How does a binder grip a surface where greasy side chains, which offer no hydrogen bonds, lie among charged groups and bare backbone? That is the problem posed by this site of helices and loops on a Bacteroidales protein containing a peptidase S9 prolyl oligopeptidase catalytic domain.

The target, possibly a single domain, is: MGSSAGGHLAATLSTHHTIQNRPAFQILLYPVISMDTTITHLGSYHQLLGAHPSKALVNLYSNELQVNTQTPPTFITLCHDDKTVSPENSIRYYQALLQNNISAEMHIYPKGGHGFAFNENFKYINPLLTSLKYWLSNTLKNL

The starting nanobody, numbered sequentially, is: QVQLQESGGGLVQAGGSLRLSCAASGNPYDLNAMGWYRQAPGKEREFVAAIFGPDFTVYADSVKGRFTISRDNAKNTVYLQMNSLKPEDTAVYYCASLLILYWGQGTQVTVSS

Backbone model:
Amino acid sequence: MGSSAGGHLAATLSTHHTIQNRPAFQILLYPVISMDTTITHLGSYHQLLGAHPSKALVNLYSNELQVNTQTPPTFITLCHDDKTVSPENSIRYYQALLQNNISAEMHIYPKGGHGFAFNENFKYINPLLTSLKYWLSNTLKNL
Amino acid sequence: QVQLQESGGGLVQAGGSLRLSCAASGNPYDLNAMGWYRQAPGKEREFVAAIFGPDFTVYADSVKGRFTISRDNAKNTVYLQMNSLKPEDTAVYYCASLLILYWGQGTQVTVSS
Repeated sequence: MGSSAGGHLAATLSTHHTIQNRPAFQILLYPVISMDTTITHLGSYHQLLGAHPSKALVNLYSNELQVNTQTPPTFITLCHDDKTVSPENSIRYYQALLQNNISAEMHIYPKGGHGFAFNENFKYINPLLTSLKYWLSNTLKNL
Repeated sequence: QVQLQESGGGLVQAGGSLRLSCAASGNPYDLNAMGWYRQAPGKEREFVAAIFGPDFTVYADSVKGRFTISRDNAKNTVYLQMNSLKPEDTAVYYCASLLILYWGQGTQVTVSS
């Protein structure tokens, strides 16, 4: 499980693993995914890649470009109005998961911004927890 | 690396109760998601219950209302309270770390009719 920039780390582990260290599943909350400067979180980009990374390095750490058939089952949630991490990060990752036939579930809520997590004041906390519980119940059966 | 040791299994009459314990050691982050699975002879391993963080729990339909998963963070121990036991609950019960998948050795639970 990973949120924000920790979501990029979780997705990197999910796309760059070996068989022995493959995560069984991943849960991503408003994640940074891409190092494409048009959609990335620039703070995360600079922290990971420095000021002038090569195009090859940008592609290697743009996790939407690194999904493969060994990428684990994935749950993603975010809000439409996230101004800190563009929703395009999650959308591109979901499209890559779909193209690779990876089991994936994504929930986009209209409002909540960035960093809503499992805060009980989040307007959609109950639908989020219900969906996550069902997804986990089905996913954990296949371990 | 994670190490898991189950205890508390045994023989019990139908309708009875048992509490399984899973003592865990390792990176606390890797222990944030813990679960119980079971395997009866000749059957596939099946999911029983999981706990994420302090109190987010998930149960298989076959055990909802009868089994309760909990944890004691001070002891790094996860529990499975099993009530209203049935003969079909007979299995080897395995504790698991779910973020980096590790299995315990298993503890036998036998429910006699």

Structures and binding outcomes here are all predictions, with no measured affinities behind them. The starting sequence is our working design, and its framework residues Tyr37 and Phe47 meet the target's helical Leu140.

What happens if we change phenylalanine 56 to tyrosine in CDR2 and leucine 98 to glutamate in CDR3? The pair is predicted to be strongly deleterious. Originally, Phe56 lies against target Leu129, Leu132, Lys133 and Leu136, and Leu98 against target Phe25 and Leu140. The variant has no reliable placement. Burying a hydroxyl or a charge is plausibly costly, though we cannot separate the two.

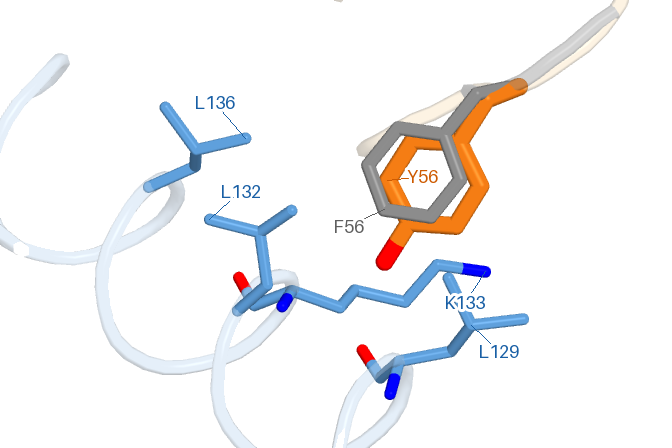
Phenylalanine 56 to tyrosine, overlaid on the earlier pose near target Leu129, Leu132, Lys133 and Leu136, with the old side chain gray, the new orange and the target blue. These views use one predicted model apiece and draw its polar contacts as dashes; the text goes by what most predictions agree on, which may be fewer bonds.

What about phenylalanine 52 to histidine in CDR2, with leucine 98 to threonine? We expect a far weaker binder. Both original residues cover target Phe25 and Leu140, and Phe52 also reaches Leu136. No convincing complex emerges, perhaps because both replacements bring polarity to an oily patch.

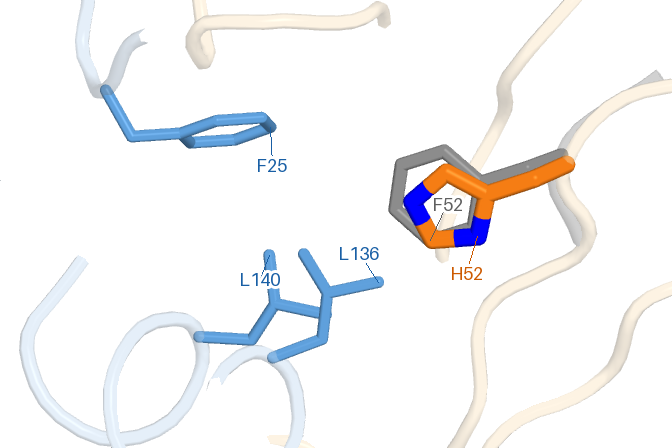
Phenylalanine 52 to histidine, overlaid on the earlier pose beside target Phe25, Leu136 and Leu140.

Suppose we change tyrosine 29 to serine in CDR1, phenylalanine 56 to proline and leucine 99 to valine in CDR3? Together they are predicted to be severely deleterious, leaving the binding position uncertain. Tyr29 has no lasting contact to lose, and Leu99 only grazes the target. Suspicion falls on proline, which removes a well-packed ring and constrains the backbone, but it is not tested alone.

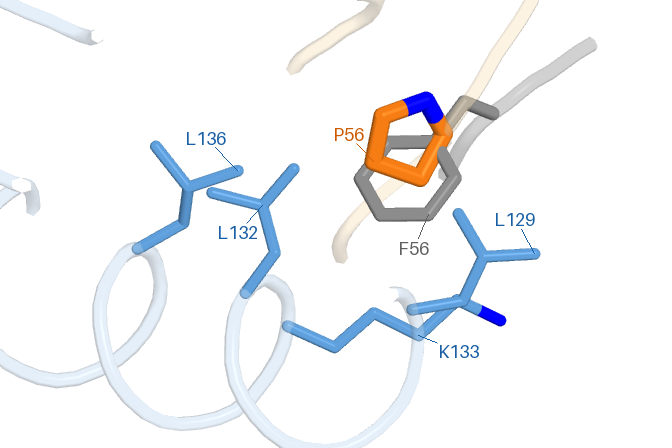
Phenylalanine 56 to proline, with target Leu129, Leu132, Lys133 and Leu136.

How does valine 58 to methionine, in CDR2, fare alone? The prediction is a weaker binder. Val58 rests on target Leu136 and Ser137, while the methionine design finds no dependable pose. The longer chain may fit poorly among these particular neighbours.

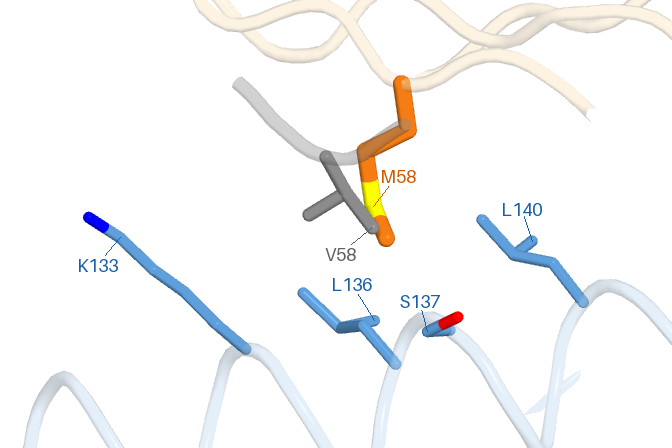
Valine 58 to methionine, with target Lys133, Leu136, Ser137 and Leu140.

What do alanine 33 to serine in CDR1 and phenylalanine 56 to isoleucine do? They are predicted to be beneficial, and both enter the working design. Position 33 has no stable contact either way. Ile56 keeps target Leu129 and Lys133, gives up Leu132 and Leu136, and gains Phe118, which the binder's Pro54 now meets too. A branched hydrocarbon may seat the loop better, though serine could contribute indirectly.

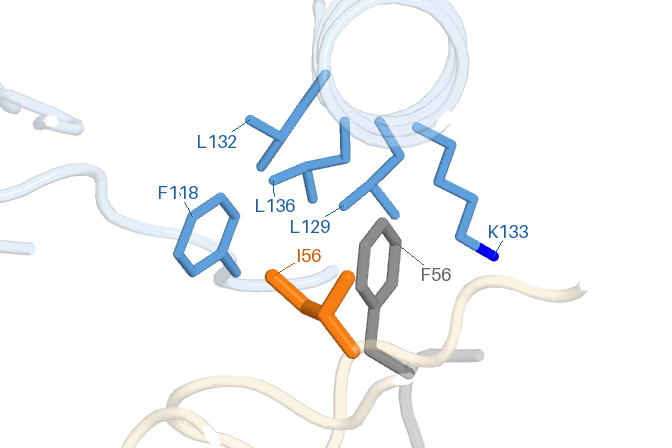
Phenylalanine 56 to isoleucine, with target Phe118, Leu129, Leu132, Lys133 and Leu136.

What follows from isoleucine 56 to valine with leucine 99 to phenylalanine? This design is expected to be a weaker binder. Phe99 retains a backbone hydrogen bond to target Ala24 and adds packing against Leu13 and Pro23. Val56, however, holds only target Phe118, so losing Leu129 and Lys133 may outweigh that gain.

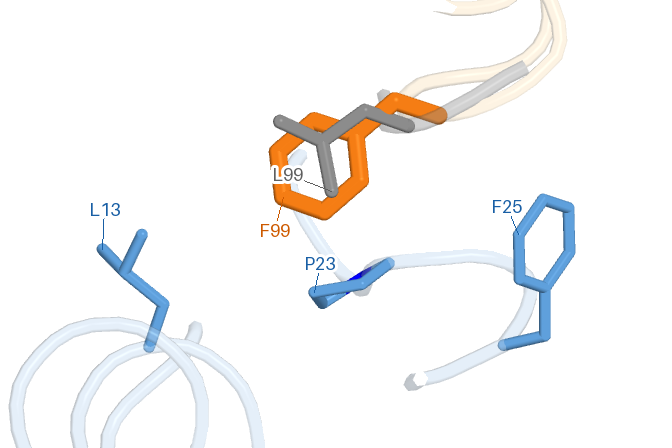
Leucine 99 to phenylalanine, with target Leu13, Pro23 and Phe25.

And phenylalanine 52 to valine? The substitution is predicted to be beneficial and joins the working design. Valine keeps target Phe25 and Leu136 but releases Leu140, while the binder's Val58 leaves target Ser137. Lost contacts do not explain a gain; perhaps the compact side chain eases crowding.

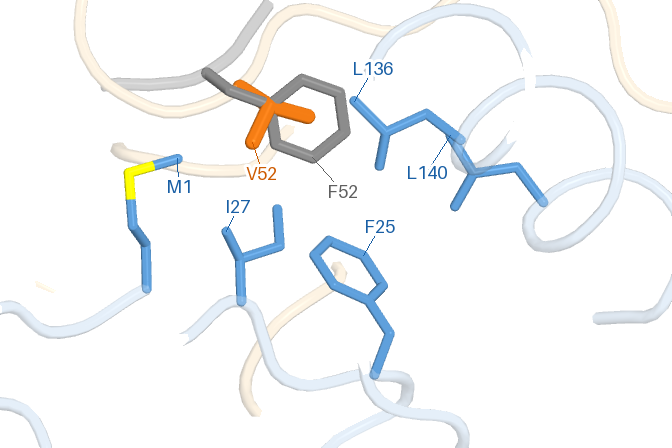
Phenylalanine 52 to valine, with target Met1, Phe25, Ile27, Leu136 and Leu140.

Does isoleucine 100 to valine, in CDR3, matter? It is predicted to be neutral, so isoleucine stays. Packing against target Asn21 fades to a light touch along Gln20, Asn21 and Arg22, suggesting that the extra carbon contributes little at this polar loop.

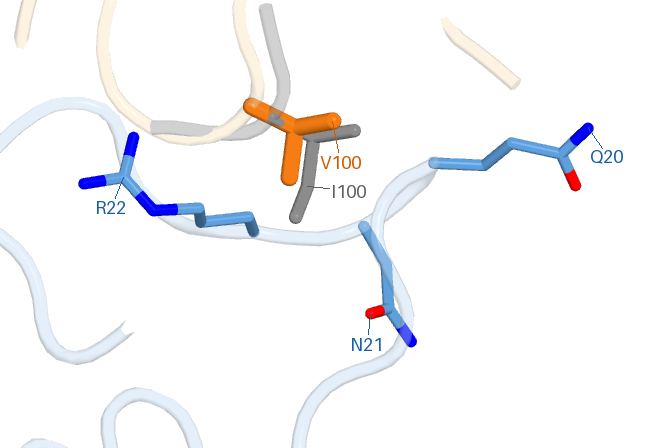
Isoleucine 100 to valine, with target Gln20, Asn21 and Arg22.

What of valine 52 to leucine with tyrosine 59 to glutamine, both in CDR2? Expected binding is about the same, and neither is kept. Leucine covers target Phe25 and Leu136 just as valine does, and either residue at 59 merely skims target Ser137.

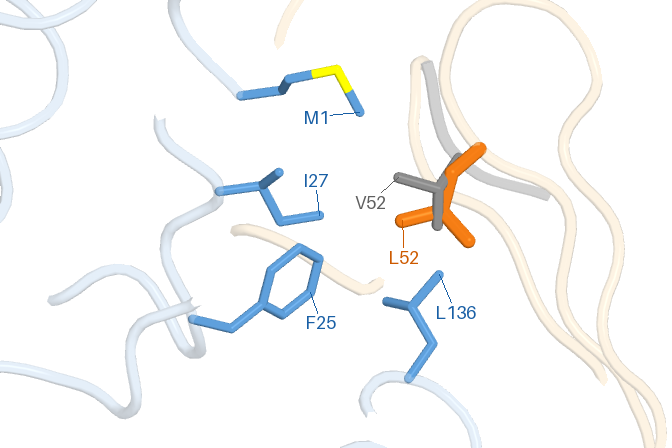
Valine 52 to leucine, with target Met1, Phe25, Ile27 and Leu136.

How about glycine 53 to alanine in CDR2? The prediction is neutral, and glycine remains. Both residues only brush target Met1, so the methyl group seems to find little to bury. The binder's Ile100 picks up target Pro23 without evident benefit.

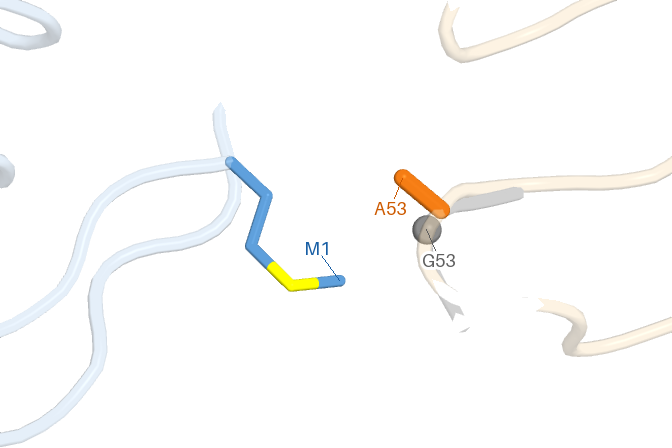
Glycine 53 to alanine, with target Met1.

Where do valine 52 to phenylalanine, proline 54 to glycine in CDR2 and isoleucine 100 to valine take us? They give a design expected to be a weaker binder. Phe52 regains target Leu140 and Val100 keeps Asn21, but Gly54 loses Phe118. Undoing the earlier gain at 52 and loosening the loop could both contribute.

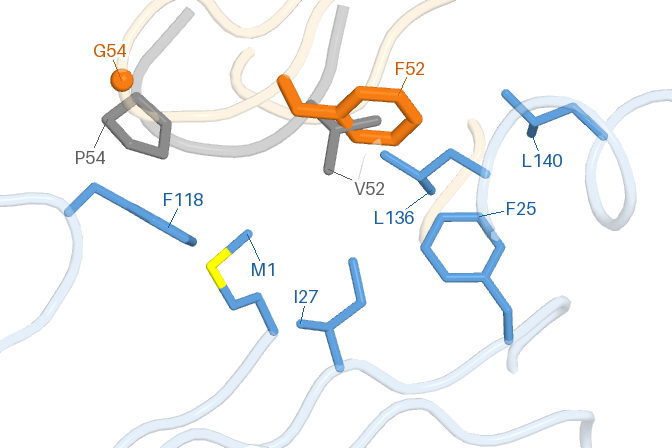
Valine 52 to phenylalanine and proline 54 to glycine, with target Phe25, Phe118, Leu136 and Leu140.

What if valine 52 to phenylalanine comes with proline 54 to serine and, in CDR3, leucine 101 to arginine? The combination is predicted to be neutral and is set aside. Phe52 again reaches target Leu140, while Ser54 scarcely meets Phe118. Where Leu101 only grazes target Arg22, arginine hydrogen-bonds to its backbone and lies against Ala24, although this brings two positive charges close. Gains and losses may cancel.

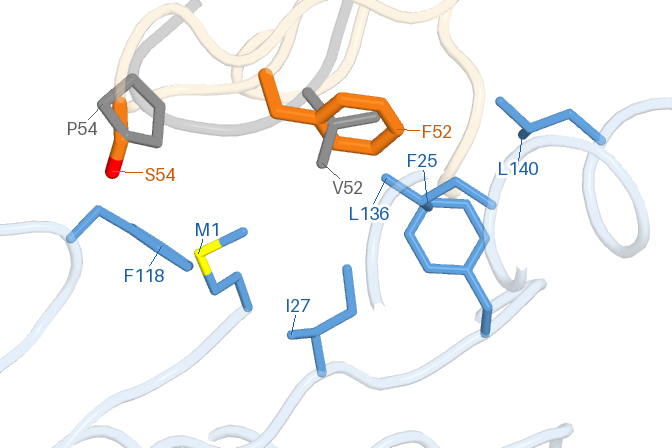
Valine 52 to phenylalanine and proline 54 to serine, with target Phe25, Phe118, Leu136 and Leu140.

What does alanine 50 to serine do in CDR2? It is predicted to be neutral, so alanine stays. Both sit at the fringe of target Leu140, where a hydroxyl seems tolerable. Meanwhile, the binder's Leu101 replaces Tyr37 against target Leu143.

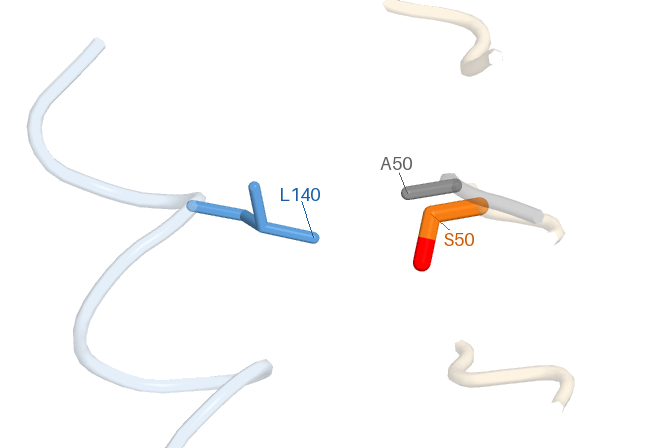
Alanine 50 to serine, with target Leu140.

And leucine 99 to valine by itself? We expect no real change and retain leucine. Either side chain only skirts target Arg22, Pro23 and Ala24, which suggests this substitution is not behind the loss in the earlier design containing it.

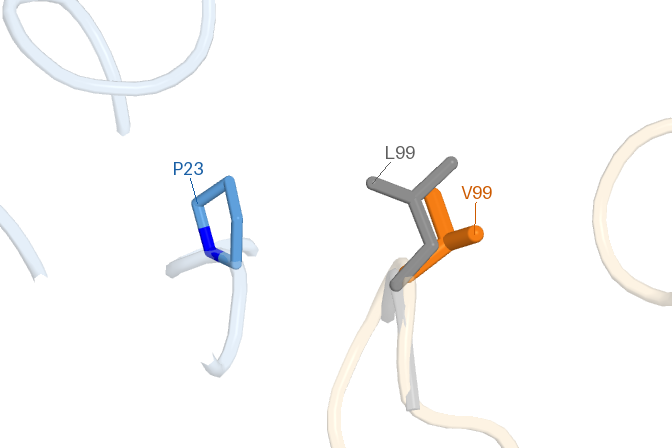
Leucine 99 to valine, with target Pro23.

What comes of valine 58 to methionine, tyrosine 59 to isoleucine and leucine 98 to tyrosine? This design is expected to be a stronger binder, and all three are adopted. Met58 extends valine's hold on target Lys133 and Leu136 to Ser137 and Leu140, although the binder's Ile56 leaves Lys133 and Ile59 makes no persistent contact. Tyr98 preserves leucine's backbone hydrogen bond to target Ala24 and its packing on Phe25 and Leu140, and adds packing on Ala24 and Leu143. The binder's Leu101 gains a backbone hydrogen bond to target Arg22, and Trp103 meets Leu143. No substitution can claim sole credit, but methionine's earlier loss suggests that its fit depends on its neighbours.

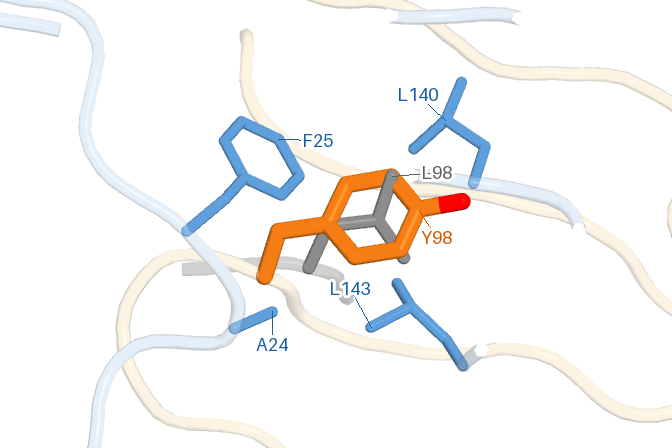
Leucine 98 to tyrosine, with target Ala24, Phe25, Leu140 and Leu143.

This is the best design overall, expected to be a far stronger binder than the start. It carries Ser33, Val52, Ile56, Met58, Ile59 and Tyr98: QVQLQESGGGLVQAGGSLRLSCAASGNPYDLNSMGWYRQAPGKEREFVAAIVGPDITMIADSVKGRFTISRDNAKNTVYLQMNSLKPEDTAVYYCASYLILYWGQGTQVTVSS

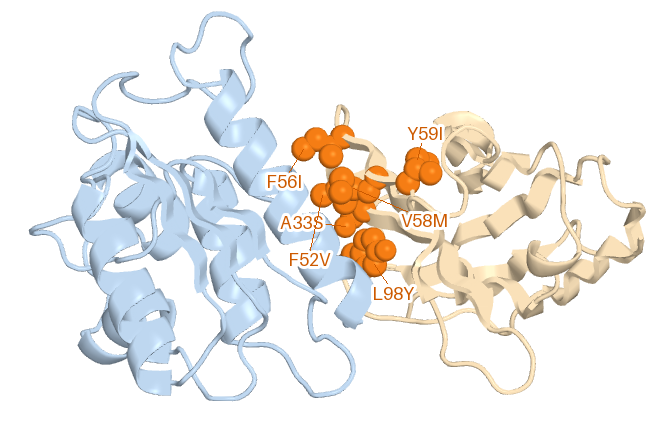
The final complex, with the target pale blue, the binder pale orange and side chains that differ from the start as orange spheres.

So what does this target want? The predictions favor hydrophobic cover over its Phe25, Leu136, Leu140 and Leu143. On the binder, that means an aliphatic residue at 52, a large nonpolar face at 98 and, in that company, methionine at 58, supported by framework Tyr37, Phe47 and Trp103. Isoleucine is the favored option at 56, though it is not among the final design's main contacts.

The modelled hydrogen bonds go to target backbone: Tyr37 to Leu140, framework Arg45 to Leu143, and the main chain of Tyr98 and Leu101 to Ala24 and Arg22. Small changes at binder positions 50, 53, 99 and 100 make little predicted difference. On evidence from combined substitutions, the predictions discourage small polar or charged residues at 98, histidine at 52, glycine at 54, and proline or valine at 56.